# Designing a nanobody against a PknH-like domain

The target is a PknH-like extracellular domain-containing protein from Asanoa.

Target sequence: MRNQRRLQLATVGLAAVLTATGCTAAGPADAGGTGGGGGGGGMSAPVPSTSTAPATLPPLSARPVPDRAPTVIPVRAFMALPEEMRFGQIRVGTQFDRAVPPLCGGEFAAGRMAAATAAVVSAYQLRDEPSEGSLWPGVVYQTIRTYNGSGSAAFMRGLRADLASCTSFTRAGVPFRVRTAALSGVGDEALTIDLIQPQTDLPGNPIGGDQINRIVVIRVGDTVTILWDAPYENSSSKPAVVADFARRAVDTIHVWRS

Starting nanobody, numbered sequentially along the chain: QVQLVESGGGLVQAGGSLRLSCGASGTTFSIDIMGWYRQASGKQRELVASISDEGRTNYADSVKGRFTISRDNAKNTVYLQMNSLKPEDTAVYYCKALFIIDGEPSFYWGQGTQVTVSS

Here is the predicted structure of the unmutated complex.
Amino acid sequence: MRNQRRLQLATVGLAAVLTATGCTAAGPADAGGTGGGGGGGGMSAPVPSTSTAPATLPPLSARPVPDRAPTVIPVRAFMALPEEMRFGQIRVGTQFDRAVPPLCGGEFAAGRMAAATAAVVSAYQLRDEPSEGSLWPGVVYQTIRTYNGSGSAAFMRGLRADLASCTSFTRAGVPFRVRTAALSGVGDEALTIDLIQPQTDLPGNPIGGDQINRIVVIRVGDTVTILWDAPYENSSSKPAVVADFARRAVDTIHVWRS
Amino acid sequence: QVQLVESGGGLVQAGGSLRLSCGASGTTFSIDIMGWYRQASGKQRELVASISDEGRTNYADSVKGRFTISRDNAKNTVYLQMNSLKPEDTAVYYCKALFIIDGEPSFYWGQGTQVTVSS
């Protein structure tokens, strides 16, 4: 047990960060209530089971304004890696928001307020990494959360407020620094969060320098997506690669919601 | 507790073949990614080959065309077929497995199996 956990910490910074498992509420269950067609027994006035929407012509027919977020997030809503980068199978987890980074604590807790939440894990490989010699794939997590009303914007405001006081933490004996920056031109609003830890070799010995894992948090309408990049063993996120993930994530959400 | 057990190592003459196996026990979860690493005496551990649950593979340049990684998902077992062995292939061979359970990655290493290629 201990050696396996130590190897997890040494080989993937994600494992060290993830093993601090909060009992964060997983996304809402897909508990499907069967819609009950309640026929009222009796001579009472019929219960209008239809919406109370007025019978008048809606002046909004040219401008659909959905006021409810989706409660189911389909697989197609998640980014697809280009064929040349794809290495692993997509996994979907709705009960555990463990695909979000554990920072100082509570920054991503608003998942319980989401109308739906789901996450996938993808393994990826960069074809233009010839000098590394390491052929273990990178891992990227994508979480999607939908929110009713102004909930997605409220999540982004709360996250920025929480990050203002989260500049460092220690997880499983590893010291992390947290660097946050606004990210323009991505979705309706976005930010990056860099998790910075000392660079180590595979056994976990310091070898100088830093390892940086990049997170991108993006709001697209009522939807928030969180990308958490954990590249090859003991390597840092490449900004261009993460930017490509962010673009793909936004594009697939637009297609899904169109 | 998940355990990875390597087998199939041994002594072989140059030009010969060996087939390594690595089986996972102590879990009902499928392995998402498997890899073979090797460590020669006095050298750093290096990745030899990796395979995803979809069957995508990658190989170190030094073994391309000679080694083949494969897996049997029903048995949670990965194999490394090593052909045209050279003395430079002498090393302890380790398997490594990644399990992604409920969005949490867990890595496991085997204890290693010795491969010795005599000239």
């Amino acid at each position: 047990m201990r050696n396996q956990r130590r190897l997890q910490l040494a080989t993937v910074g994600l494992a060290a960060v993830l093993t601090a498992t909060g009992c964060t509420a997983a996304g809402p269950a897909d508990a499907g209530g069967t819609g009950g067609g309640g026929g009222g027994g009796g001579m009472s006035a019929p219960v209008p089971s239809t919406s109370t929407a007025p019978a008048t012509l809606p002046p909004l027919s040219a401008r659909p304004v959905p006021d409810r977020a989706p409660t189911v997030i389909p697989v197609r809503a998640f980014m697809a890696l280009p064929e040349e980068m794809r290495f692993g199978q997509i996994r979907v987890g709705t009960q555990f928001d463990r695909a979000v980074p554990p920072l100082c604590g509570g920054e991503f807790a608003a998942g319980r307020m989401a109308a739906a939440t789901a996450a996938v894990v993808s393994a990826y490989q960069l074809r233009d990494e010839p000098s590394e010699g390491s052929l273990w794939p990178g891992v990227v997590y994508q979480t999607i959360r939908t929110y009713n009303g102004s909930g997605s914007a409220a999540f982004m405001r709360g996250l920025r407020a929480d990050l203002a006081s989260c500049t460092s933490f220690t997880r499983a004996g590893v010291p992390f620094r947290v660097r946050t920056a606004a990210l323009s031109g991505v979705g309706d609003e976005a930010l990056t969060i860099d998790l910075i830890q000392p660079q180590t070799d595979l056994p976990g010995n310091p070898i100088g320098g830093d390892q940086i894992n990049r997170i991108v948090v993006i709001r697209v309408g009522d939807t928030v997506t969180i990308l958490w990049d954990a590249p090859y063993e003991n390597s840092s996120s490449k900004p261009a690669v993460v930017a490509d993930f962010a673009r793909r994530a936004v594009d697939t959400i637009h297609v899904w919601r169109s | 507790q998940v355990q990875l057990v390597e087998s199939g190592g041994g002594l072989v003459q140059a030009g010969g073949s060996l087939r390594l196996s690595c089986g996972a026990s102590g879990t009902t979860f499928s392995i998402d990614i498997m890899g073979w690493y090797r460590q020669a005496s006095g050298k750093q551990r290096e990745l030899v080959a990796s395979i995803s649950d979809e069957g995508r593979t990658n190989y170190a340049d030094s073994v391309k065309g000679r080694f083949t990684i494969s897996r049997d998902n029903a048995k949670n077992t990965v194999y490394l077929q090593m052909n045209s062995l050279k003395p430079e292939d002498t090393a302890v061979y380790y398997c490594k497995a990644l399990f992604i359970i409920d969005g949490e990655p867990s890595f496991y290493w085997g204890q290693g199996t010795q491969v010795t290629v005599s000239s």

Every structure and binding outcome here comes from computation rather than experiment.

## T57R and K96L

Would T57R and K96L strengthen how the nanobody grips the target?

Result: No, the predicted grip is far weaker, and the variant cannot be placed reliably on the target. In the starting design, binder T57 only grazes target F87, whereas binder K96 lies against target W136 and forms a salt bridge with target E233. Leucine cannot supply that charge, a plausible cause, though T57R may contribute. The starting design remains the reference, the best design so far.

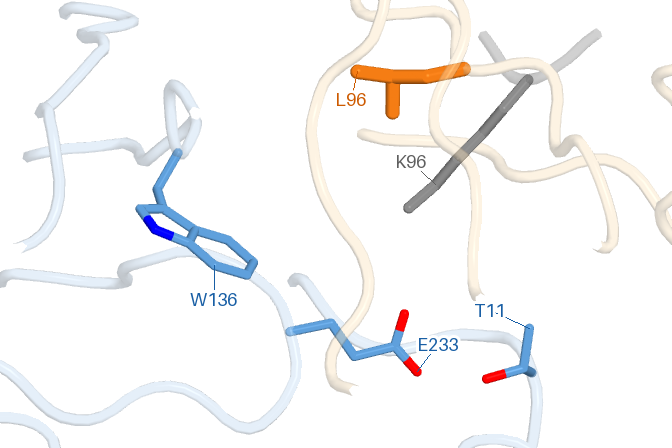
K96L near target T11, W136 and E233, with the old side chain gray, the new one orange and the target's residues blue. Each close-up shows one of several predicted models, with close polar atoms joined by dashes; a bond that most other predictions lack is treated as absent in the text.

## G103L and F107H

Do G103L and F107H, both in CDR3, leave binding unchanged?

Result: No, predicted binding goes up sharply. Binder G103 has no side chain and only skims the surface, while leucine settles against target G93, A119, V120 and V121. Binder H107 keeps the contact with target W136 and adds V12, and the pose shifts. Covering a nonpolar patch with leucine is the likeliest benefit, although neither substitution is tested alone. This variant becomes the reference.

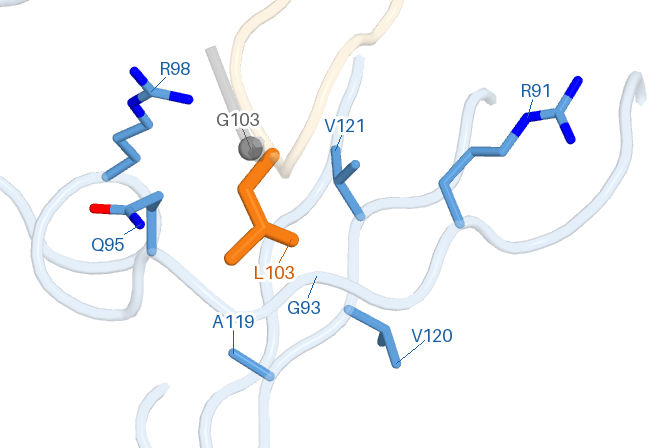
G103L beside target G93, A119, V120 and V121.

## K96A and H107F

Do K96A and H107F improve binding, or are they a liability?

Result: They are a predicted liability. Binder A96 still touches target W136 but cannot form the salt bridge to E233. In a shifted pose, binder F107 meets target W136 and L202 and makes a backbone hydrogen bond with R5. These contacts apparently fail to make up for the lost charge pair, and the reference stands.

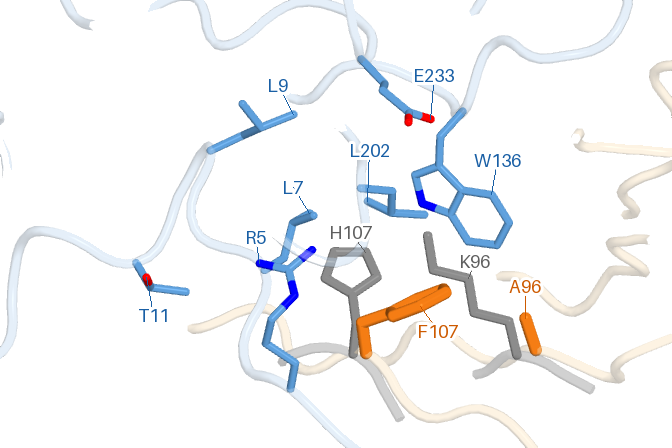
H107F and K96A, with target R5, W136, L202 and E233.

## D32N and S106F

Which direction does binding move with D32N and S106F?

Result: Steeply downward, in the prediction. Binder D32, in CDR1, forms a salt bridge with target R91; neutral asparagine finds no lasting partner. Binder S106 has no regular contact, and the bulky phenylalanine replacing it merely brushes target Q8. The pose moves, and a charge pair seems to have been traded for very little. Neither substitution is kept.

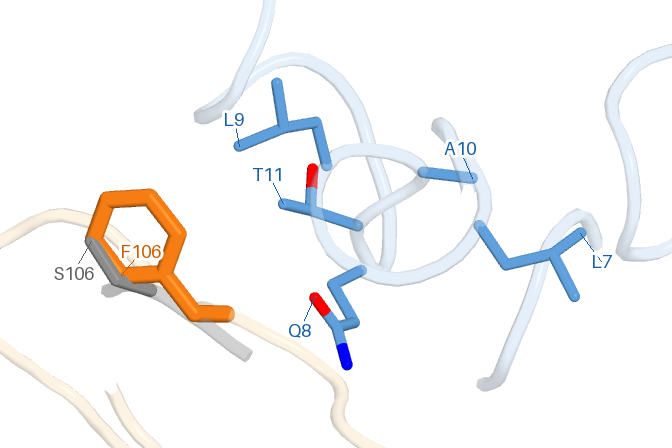
S106F beside target residues L7 to T11.

## D53K and D102S

Would D53K and D102S tighten the grip?

Result: No, the modelled grip weakens greatly. Binder D53, in CDR2, pairs with target R91, which would be expected to repel a lysine; K53 holds no contact. Binder D102 hydrogen-bonds to target T94 and the backbone of T94 and Q95, while the shorter serine only grazes F96 in the altered pose. Two polar anchors disappear together, so either could be responsible. The reference is retained.

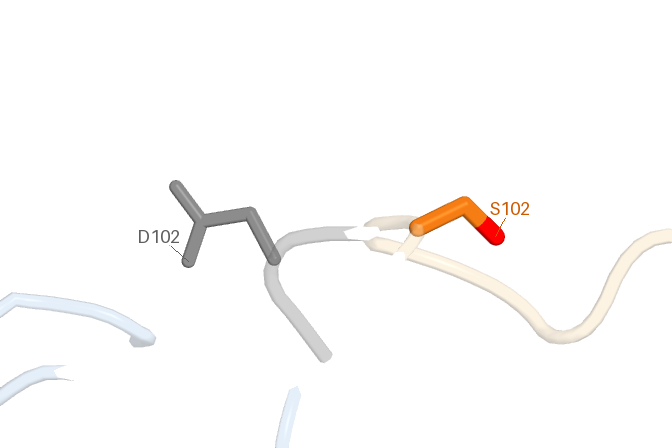
D102S, with the old binder overlaid on the new pose and no target residue near enough to draw.

## L98I, D102E and Y108G

Is binding unchanged by L98I, D102E and Y108G?

Result: No, computed binding falls a long way. Binder residue 98 leaves target W136 for Y232, and glycine gives up binder Y108's faint contact with target Q4 and R5. Binder E102 keeps its charge but loses the hydrogen bonds to target T94 and Q95, perhaps because it is too long. As the pose shifts, binder I33 and Y37 also leave target W136. All three substitutions are dropped.

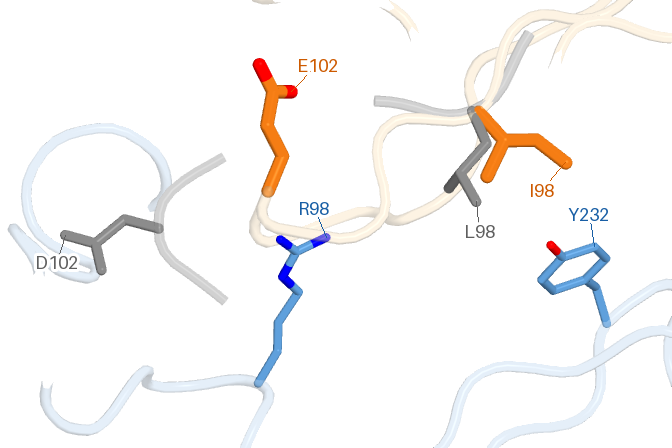
D102E and L98I near target R98 and Y232, with the old binder overlaid on the new pose.

## E54D and D102N

Do E54D and D102N help binding, or hinder it?

Result: They improve predicted binding. Binder N102 preserves the hydrogen bonds to target T94 and Q95, suggesting that this site needs aspartate's shape more than its charge. Shortening binder residue 54 gives up a salt bridge with target R86 for contact with G88, and binder D53 gains a hydrogen bond to the backbone of target Q89. With contacts both gained and lost, the source of the improvement is unclear. This variant is the new reference.

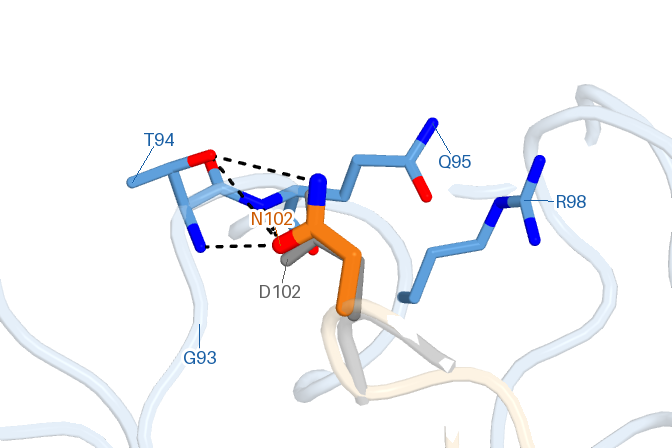
D102N among target G93, T94, Q95 and R98.

## R56N, K96Q and I101S

Which way does binding move with R56N, K96Q and I101S?

Result: Far downward in the model, which finds no dependable binding position. In the reference, binder R56 forms a salt bridge with target E83, hydrogen-bonds to the backbone of E83 and R86, and rests against F87. Binder K96 pairs with target E233, while binder I101 hardly reaches the target. Removing both positive charges probably matters most. The reference stays.

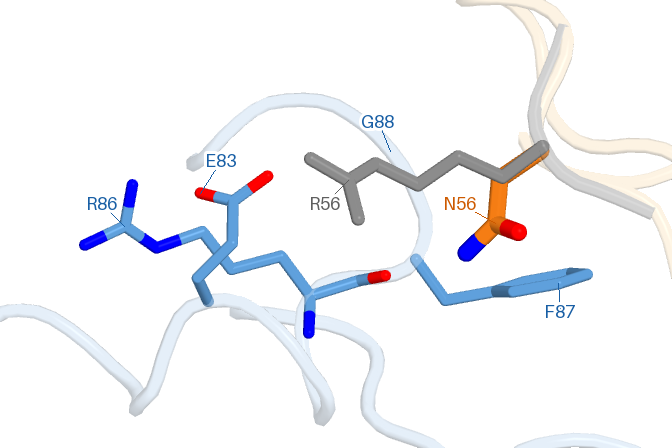
R56N near target E83, R86, F87 and G88, with the variant overlaid on the earlier design's pose.

## I33T, N102M and P105K

Would I33T, N102M and P105K strengthen the hold?

Result: No, the predicted hold is weaker. Binder T33 retains isoleucine's partners, target F87, W136 and P137. Binder M102, however, cannot reproduce asparagine's hydrogen bonds, and K105 loses proline's contacts with target L14, V17 and Y141. Binder L103 also slips off target G93, A119 and V120, so the damage appears to lie in CDR3. The variant is set aside.

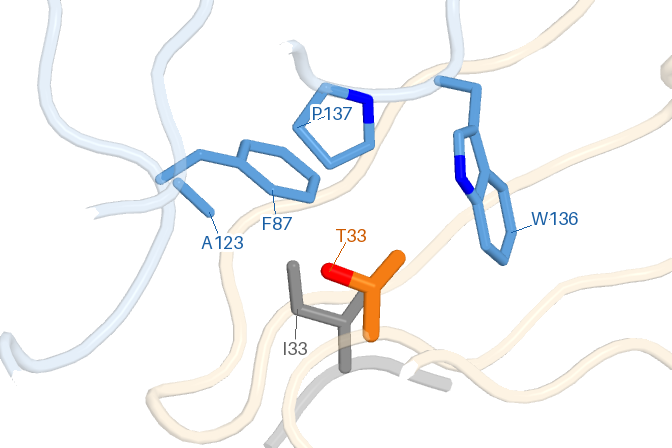
I33T against target F87, A123, W136 and P137.

## R56Y and L103N

Do R56Y and L103N leave binding where it is?

Result: No, predicted binding drops heavily. Binder Y56 still lies against target R86 and F87 but loses the salt bridge to E83 and the backbone hydrogen bonds. Polar N103 abandons the target's A119–V121 patch, and in the shifted pose binder N102 lets go of target T94. Both substitutions plausibly hurt, and neither is carried forward.

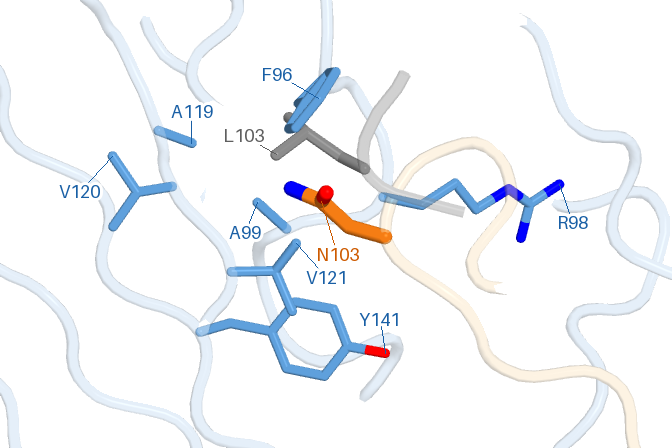
L103N near target R98, A119, V120 and V121.

## I33S, K96S and I100Y

Are I33S, K96S and I100Y an improvement or a liability?

Result: They are a severe predicted liability, leaving no trustworthy model of the complex. Serine offers less nonpolar surface than binder I33 presents to target F87, W136 and P137, and it cannot replace binder K96's charge. Tyrosine may crowd the space where binder I100 meets target R91 and V121. These explanations cannot be separated, and the reference holds.

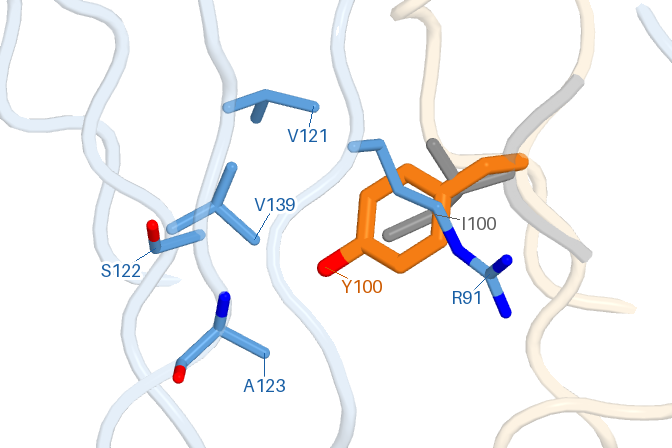
I100Y beside target R91, V121, A123 and V139.

## S50R and K96Q

Where does binding go with S50R and K96Q?

Result: Downward, by prediction. Binder S50 touches target F87; arginine reaches on to P137 and Y232, hydrogen-bonding to the latter. Binder Q96 loses the salt bridge to target E233. The pose rearranges, bringing binder D61 to target R127 but pulling binder I33 and Y37 off target W136. The new contacts seem a poor exchange, and the reference is unchanged.

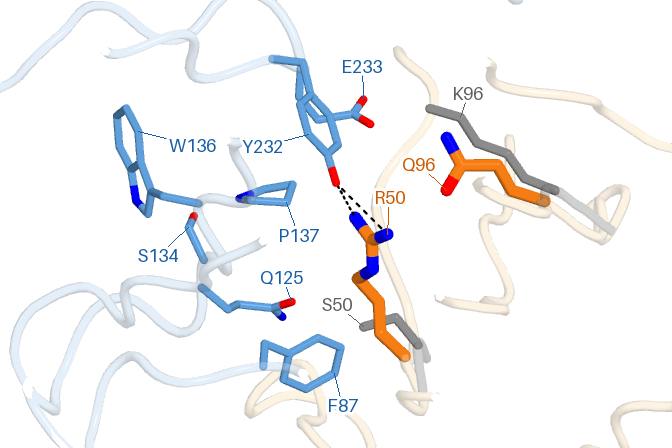
S50R and K96Q, with target F87, W136, P137, Y232 and E233.

## D53N, D54E and L103Y

Would D53N, D54E and L103Y give a firmer grip?

Result: No, the computed grip is much weaker. Binder N53 loses the salt bridge to target R91, although E54 takes over the hydrogen bond to the target Q89 backbone. Binder Y103 contacts target F96, R98, A99 and others but leaves G93 and V120. The pose shifts, and binder R56 and N102 lose backbone hydrogen bonds. The missing charge or the larger ring could be the cause; none of the three is kept.

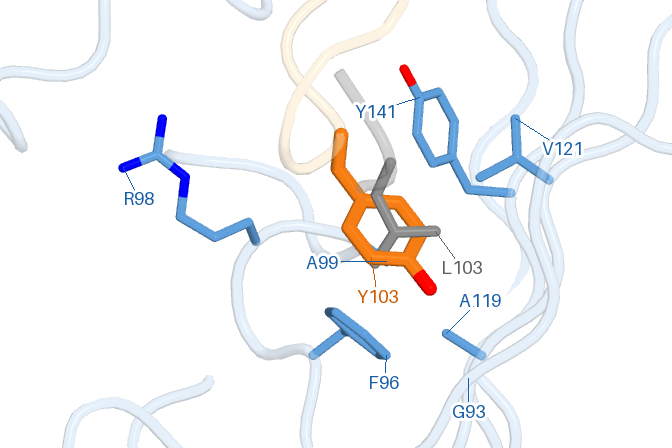
L103Y among target F96, R98, A99, A119 and V121.

## F99L, P105S and H107Y

Do F99L, P105S and H107Y leave binding unchanged?

Result: No, predicted binding goes up. Binder S105 exchanges proline's nonpolar contacts for a hydrogen bond to target Y141, and binder Y107 keeps a ring against target W136. Binder residue 99 has no lasting target contact before or after, while binder L103 gains target F96 and loses V121. The new hydrogen bond may help, but the credit cannot be divided. This variant becomes the reference.

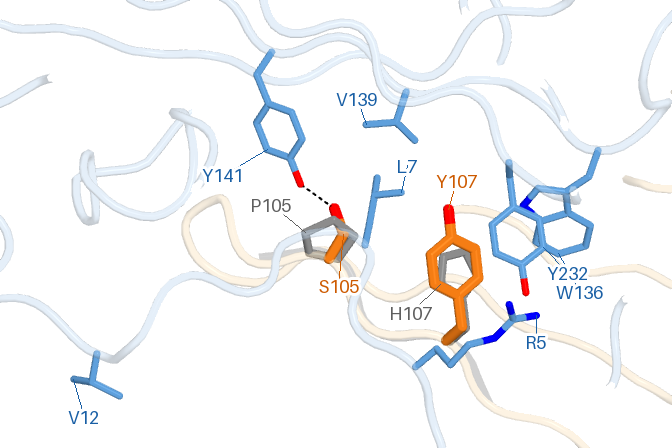
H107Y and P105S near target W136, V139 and Y141.

## D32G and S50D

Do D32G and S50D improve binding, or count against it?

Result: They count heavily against predicted binding, and the variant has no reliable placement. Glycine removes binder D32's salt bridge with target R91. Aspartate puts a charge where binder S50 sits lightly beside nonpolar target F87, W136 and P137, probably an unfavorable setting. The reference remains.

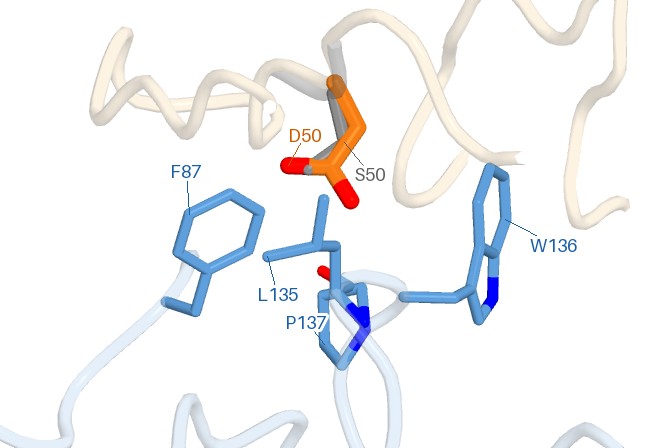
S50D near target F87, L135, W136 and P137, with the variant overlaid on the earlier design's pose.

## What the target wants from a binder

The best design carries E54D, F99L, D102N, G103L, P105S and F107Y. Its interface is modelled with confidence, and its predicted binding is far better than the starting design's.

Final sequence: QVQLVESGGGLVQAGGSLRLSCGASGTTFSIDIMGWYRQASGKQRELVASISDDGRTNYADSVKGRFTISRDNAKNTVYLQMNSLKPEDTAVYYCKALLIINLESSYYWGQGTQVTVSS

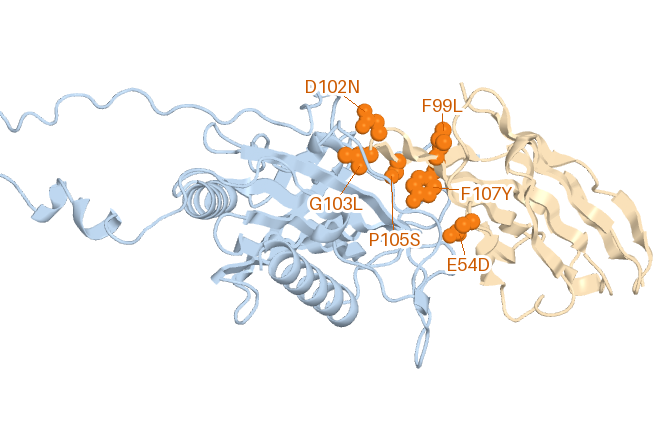
The final complex, with the target pale blue, the binder pale orange and side chains that differ from the start as orange spheres.

Because substitutions always come in groups, the preferences at single positions are inferences.

The predictions favor complementary charges: binder D32 and D53 at target R91, binder R56 at target E83, and binder K96 at target E233. Every variant that replaces one of these fares worse. Binder E104 also pairs with target R98, though it is never varied.

They favor nonpolar and aromatic cover around target F87 and W136, supplied by binder I33, Y37, L47 and Y107. In CDR3, they favor leucine at binder position 103 against target A119 and V120, with binder I100 against target V121. Binder position 102 suits asparagine or aspartate, sized to hydrogen-bond with target T94 and Q95, and serine at binder position 105 can bond to target Y141.

In the binder, the predictions argue against removing the anchoring charges, placing a charged side chain at 50, changing the reach of 102, or putting asparagine or tyrosine at 103. New contacts tend not to pay when the pose shifts away from established ones.